# Nanobody substitutions against butyrophilin 3

The target is butyrophilin 3 from Cypriniformes, possibly a single domain of it: MKFICVTLLIISGITDSRSEQYKVVGPTDPVFAAAGEDVILPCSVKPNISVVDMRVEWFRPDLKDSQVHLYDDHVDKYTDQIQSYRGRTELNNQELQRGNASLKLSSVRVSDEGRYKCFIQSKYQYDDTTVNVSVEGE

The starting nanobody, numbered sequentially along its chain, is: QVQLQESGGGLVQAGGSLRLSCAASGNIDSSTVMGWYRQAPGKEREFVAGIRDTIISYADSVKGRFTISRDNAKNTVYLQMNSLKPEDTAVYYCAARDLARDETYWGQGTQVTVSS

Predicted starting complex, target first:
Amino acid sequence: MKFICVTLLIISGITDSRSEQYKVVGPTDPVFAAAGEDVILPCSVKPNISVVDMRVEWFRPDLKDSQVHLYDDHVDKYTDQIQSYRGRTELNNQELQRGNASLKLSSVRVSDEGRYKCFIQSKYQYDDTTVNVSVEGE
Amino acid sequence: QVQLQESGGGLVQAGGSLRLSCAASGNIDSSTVMGWYRQAPGKEREFVAGIRDTIISYADSVKGRFTISRDNAKNTVYLQMNSLKPEDTAVYYCAARDLARDETYWGQGTQVTVSS
Repeated sequence: MKFICVTLLIISGITDSRSEQYKVVGPTDPVFAAAGEDVILPCSVKPNISVVDMRVEWFRPDLKDSQVHLYDDHVDKYTDQIQSYRGRTELNNQELQRGNASLKLSSVRVSDEGRYKCFIQSKYQYDDTTVNVSVEGE
Repeated sequence: QVQLQESGGGLVQAGGSLRLSCAASGNIDSSTVMGWYRQAPGKEREFVAGIRDTIISYADSVKGRFTISRDNAKNTVYLQMNSLKPEDTAVYYCAARDLARDETYWGQGTQVTVSS
């Protein structure tokens, strides 16, 4: 029996609350970054609704301590951030208002190469996408 | 691989309460979103509640009436349903979204019927 649910998208007949429904989208191809430079890891919601009131979590699921960046309760939180990412991650707060949760990763290292999850959770639903990062250099 | 088994459904009068349980087998980690969905006859399956770690989401139609919780020691997720309405009548499904593997696992469902 085949599962038909790559995302946790639910379509309901609820009026106006459908403006709260979204899909998290990211690139289909790997994102290429040069060591020592900055890179944007794309992630946005469709339709382009505000994610300011949502939890936005970037993490590397293949790592034991996986959190790359957390935005929650209207602020960035760093308590559980992987130490090697400290000071190198940023969300654009104005773009959150437009549904853009892309992560700026500064001073990219070869060790940043790998699989990233962008997970966006509202009080009504959640969804996620994968961003593969390839790092060239060194 | 995760297997899910729901329990606790049944018939209840409007205004009453039920507690659903979802026992999970297999490895559940911090990359897994556990949730409840429901499907009324002739309607599409809809999201009810989800929990990952300590972060919780509820569908607007159940917020304030339903509470999702997790007992990691028993590998079990619960849905406490209070102030039930006839509109809550549905088959309730437990789901586990494994973010690391991009996979979703479903239980077989449990019937909840709310009589007026």

All structures and binding changes here come from a computational model that judges predicted interfaces, and none is measured.

## S57E

Does S57E make a stronger binder, a weaker one, or no difference?

A much weaker one, the model predicts. S57, in the binder's CDR2, hydrogen bonds to the target's Q121 and the backbone of S122. With glutamate there, no reliable complex emerges. A long, charged side chain probably cannot fit where the small hydroxyl does.

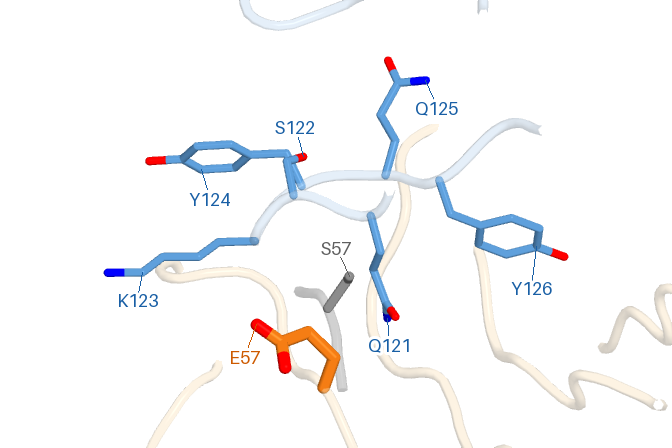
S57E near target residues Q121 to Y126, with the old side chain gray, the new one orange and the target blue. The close-ups each come from a single predicted structure, whose polar contacts are dashed; the description keeps to bonds found in a majority of the models.

## V33A

How does V33A compare with the incumbent, the best design so far?

Its predicted affinity is about the same. V33 in CDR1 rests against the target's F119 and Y126, while alanine reaches only Y126. The pose shifts, parting binder R52 from target F59 and breaking binder L99's backbone hydrogen bond to target K117. These losses do not explain the even result, and valine stays.

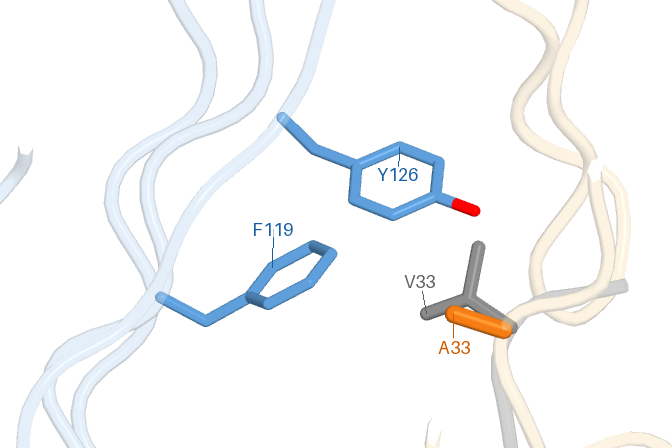
V33A beside target F119 and Y126.

## G50R

Is binding gained or reduced with G50R?

Sharply reduced, by prediction. G50 in CDR2 only grazes the target's Y126, and the arginine candidate cannot be placed with confidence. Glycine has no side chain, so it may be leaving space that the target needs.

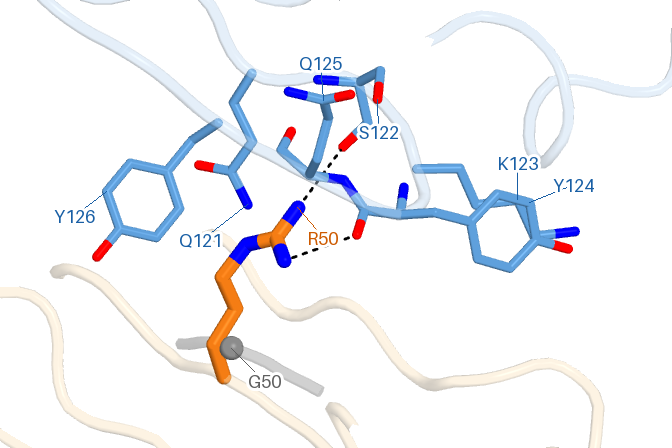
G50R near target residues Q121 to Y126.

## R52L and L99E

Do R52L and L99E together strengthen binding, weaken it, or leave it alone?

They are predicted to weaken it greatly. R52 in CDR2 forms a salt bridge with the target's E57 and lies against F59 and F119. L99 in CDR3 touches the same rings and target D128, and its backbone bonds to K117. The candidate has no dependable pose. Losing the salt bridge or putting an acid near D128 could each hurt, and this pairing cannot separate them.

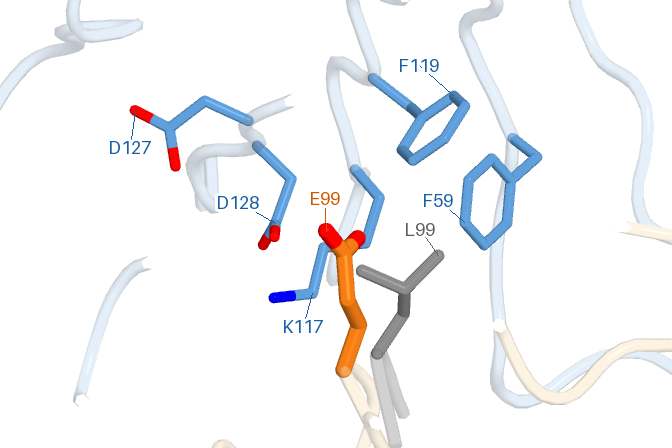
L99E, laid onto the earlier design's pose, with target F59, K117, F119 and D128.

## S57R

Where does S57R stand against the incumbent?

Far below it in predicted affinity. Arginine replaces the serine that bonds to target Q121 and S122, and the model again finds no convincing arrangement. Since both charges fare badly here, size or the loss of the hydroxyl is a likelier cause than the sign of the charge.

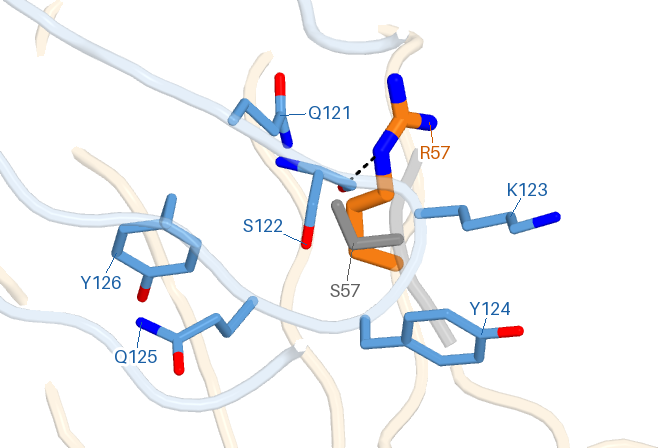
S57R near target residues Q121 to Y126.

## A100R

Does A100R add to binding or take from it?

It adds to predicted binding. A100 in CDR3 offers only a backbone hydrogen bond to the target's R115. Arginine keeps this, lies against target P61 and hydrogen bonds to its backbone. Reaching that loop seems to outweigh the loss of binder L99's backbone bond to target K117. This candidate becomes the incumbent.

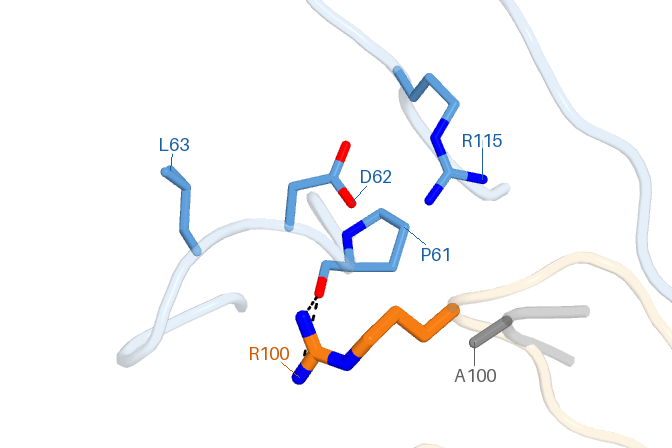
A100R with target P61, D62, L63 and R115.

## V33L

Is V33L a stronger binder, a weaker one, or unchanged?

Weaker, as modelled. Valine sits against target F119 and Y126, but leucine merely brushes F119. Binder F47 also loses contact with target Q125, and binder Y58 loses its backbone bond to target K123. Given that alanine is tolerated, the longer side chain probably pushes the surfaces apart.

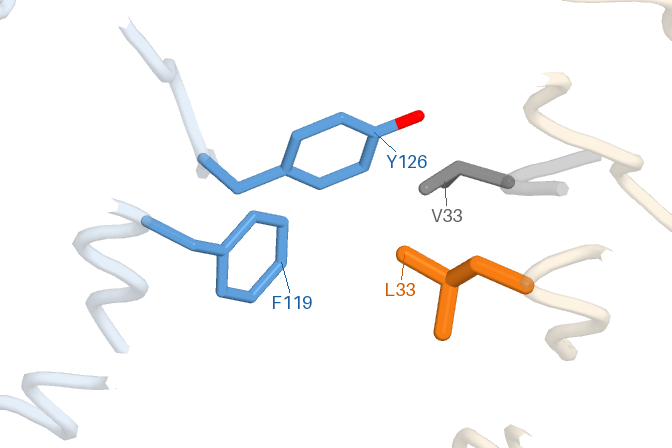
V33L beside target F119 and Y126.

## Y58I

How does Y58I measure up to the incumbent?

It comes out ahead in predicted affinity. Tyrosine and isoleucine at this CDR2 position make the same backbone-to-backbone hydrogen bond with target K123, so the contacts do not explain the gain. Isoleucine's preference for an extended backbone might help. Y58I joins A100R in the incumbent.

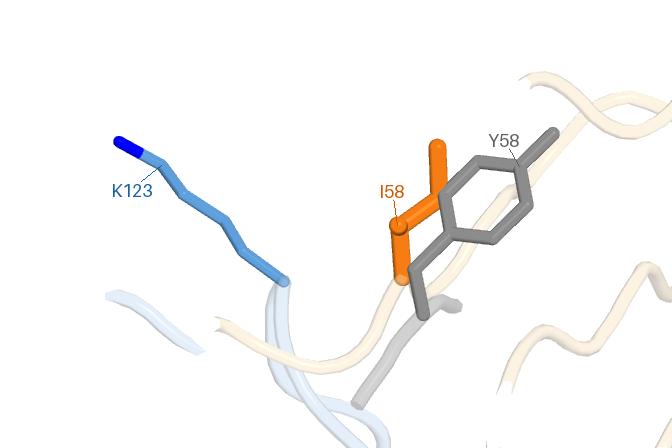
Y58I beside target K123.

## L99N

Does binding rise or fall with L99N?

The model has it falling steeply. The binder's leucine nestles against target F59, F119 and D128, whereas asparagine yields no trustworthy pose. The two are similar in size, which suggests that the aromatic patch needs a nonpolar partner.

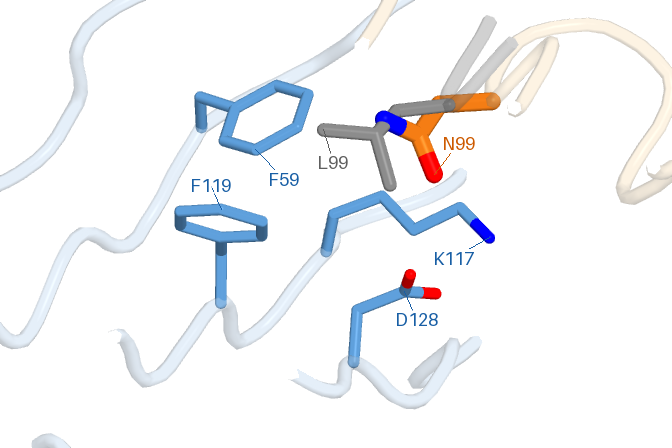
L99N with target F59, K117, F119 and D128.

## V33R and G50H

Which fits V33R with G50H: stronger, weaker, or no change?

Much weaker, in the prediction. Binder V33 contacts target F119 and Y126, and binder G50 just reaches Y126. With both enlarged, the model cannot settle on a complex. Crowding would agree with V33L and G50R, though neither substitution here can be blamed alone.

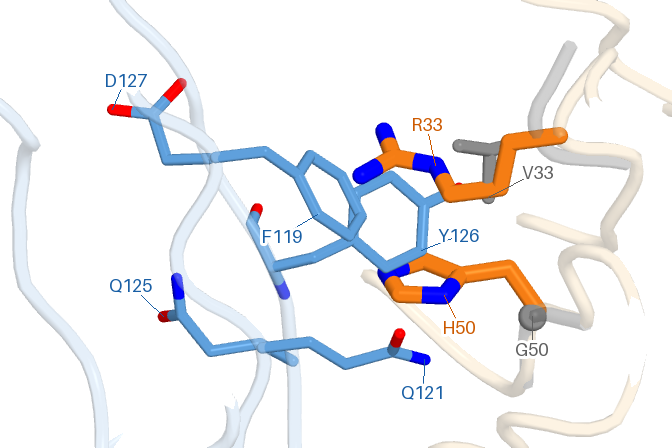
V33R and G50H, laid onto the earlier design's pose, near target F119, Q121 and Y126.

## I56A and R100V

How does the candidate with I56A and R100V compare with the incumbent?

It is predicted to bind better. At position 56 in CDR2, isoleucine and alanine alike only skim target Q121, S122 and K123. V100 gives up arginine's hydrogen bond to target P61, but still rests on that proline and keeps the backbone bond to R115.

Nonpolar contact with P61 may therefore be enough, although the contacts reveal no clear source for the gain and neither substitution is tested alone. Both are carried forward, along with I58.

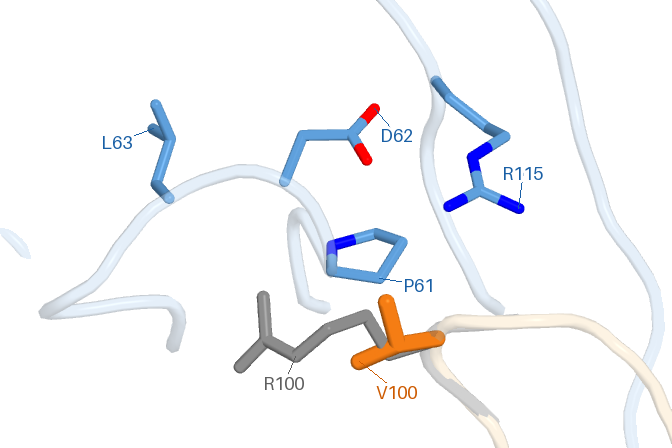
R100V with target P61, D62, L63 and R115.

## R52T

Is binding gained or lost with R52T?

Some is lost, by the model's estimate. Threonine still touches target F119, but it is too short and lacks the charge to replace arginine's salt bridge with target E57. Binder S57 also loses a hydrogen bond that it makes to the backbone of target Q125 in the incumbent. The salt bridge probably helps hold CDR2 in position.

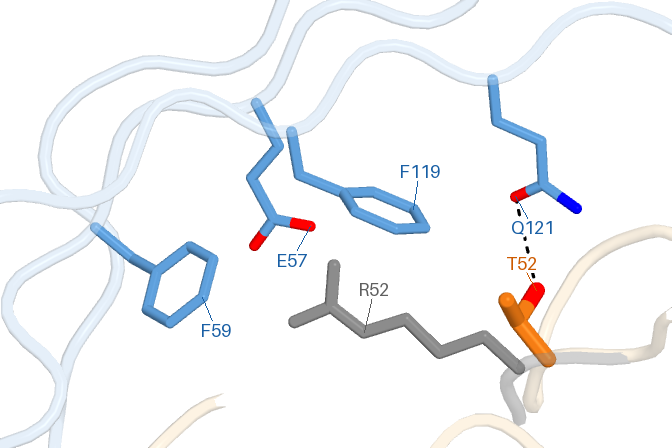
R52T with target E57, F59, F119 and Q121.

## L99A

Does L99A bind more strongly, more weakly, or the same?

Far more weakly, as computed. Alanine touches target K117 but gives up leucine's contacts with F59, F119 and D128. Taken with L99N, this suggests that the position needs both bulk and nonpolar character.

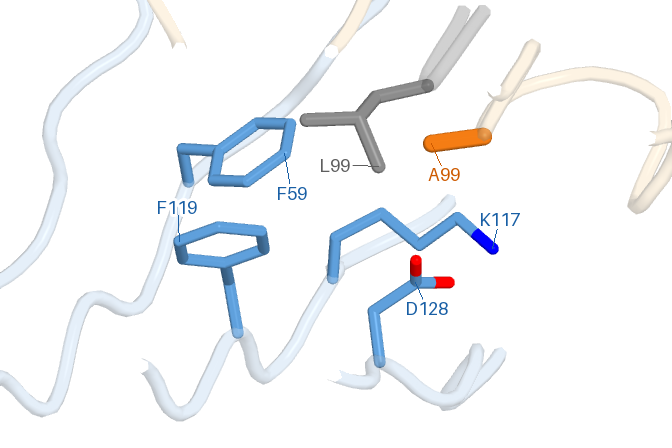
L99A with target F59, K117, F119 and D128.

## I55V

How does I55V fare against the incumbent?

It matches it closely in predicted affinity. Both residues at this CDR2 position lie against the target's R55 and Q121, with a backbone hydrogen bond to Q121. Isoleucine's extra carbon appears to contribute little, and the incumbent stays as it is.

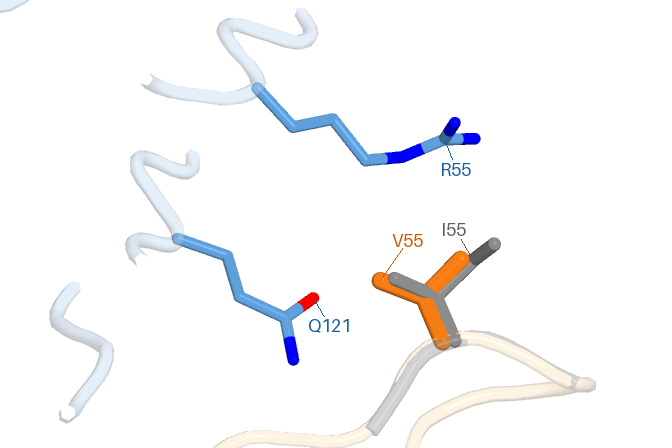
I55V beside target R55 and Q121.

## S57Q and A59W

Do S57Q and A59W raise binding or lower it?

They lower predicted binding drastically. The incumbent's S57 hydrogen bonds to target Q121 and the backbones of S122 and Q125, while tucking against Y124 and Q125. Nearby in CDR2, A59 lightly touches target Y124. The candidate gives no credible pose. Glutamine may be too long, like the other replacements for S57, but the bulky tryptophan could also be responsible.

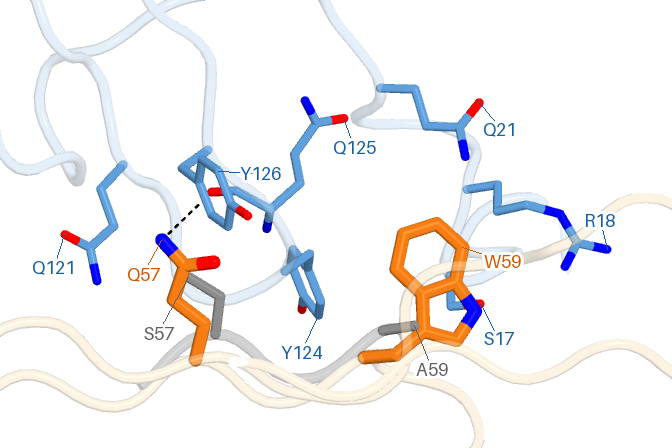
S57Q and A59W near target Q121, Y124, Q125 and Y126.

## G35D and I58Y

With G35D and I58Y, is the binder stronger, weaker, or unchanged?

Weaker, the model expects. G35 in CDR1 scarcely meets target Y126, whereas aspartate presses against it and forms a hydrogen bond. Y58 keeps isoleucine's backbone bond to target K123. In the binder's framework, however, F47 loses target Q125 and Y126, and D60 loses target S19.

The new bond may come at the expense of that packing. Yet I58Y also undoes an earlier gain, so the decline cannot be assigned to aspartate alone. Neither substitution is kept.

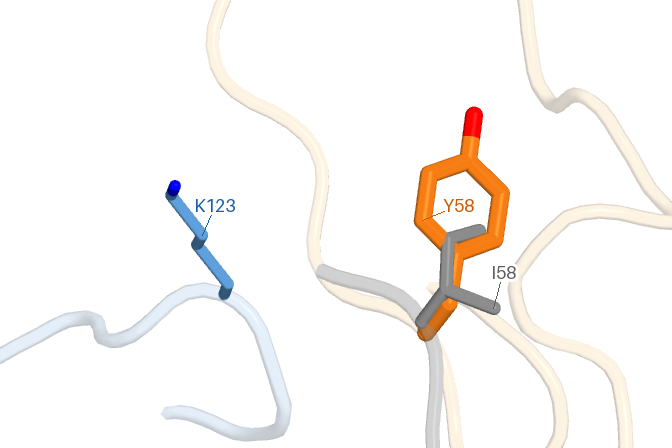
I58Y beside target K123.

## What this target wants from a binder

The best design carries I56A, Y58I and A100V. It has a confidently modelled interface and is predicted to bind far better than the starting nanobody.

Its sequence is: QVQLQESGGGLVQAGGSLRLSCAASGNIDSSTVMGWYRQAPGKEREFVAGIRDTIASIADSVKGRFTISRDNAKNTVYLQMNSLKPEDTAVYYCAARDLVRDETYWGQGTQVTVSS

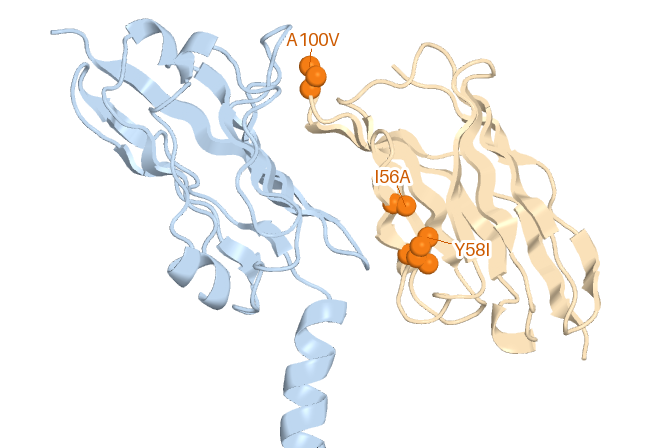
The final complex, with the target pale blue, the binder pale orange and side chains that differ from the start as orange spheres.

The predictions favor a binder that covers the target's aromatic F59 and F119 with a sizeable nonpolar residue, leucine at 99, and pairs arginine at 52 with target E57. They also favor a small serine at 57, hydrogen bonding along the target's Q121 to Q125 stretch, and a side chain at 100 that reaches target P61, as valine and arginine do.

Isoleucine is preferred to tyrosine at binder position 58, valine or isoleucine serves at 55, and alanine suffices at 56. Binder F47 lies against target Y124 to Y126, while binder R97 and D102 form salt bridges with target D128 and K117 respectively, though these binder positions are never varied.

The modelled results argue against shrinking L99 or making it polar, removing the charge at 52, or placing long side chains at 57. Near target Y126, they favor keeping the binder compact, with valine or alanine at 33, glycine at 50 and, less certainly, glycine at 35.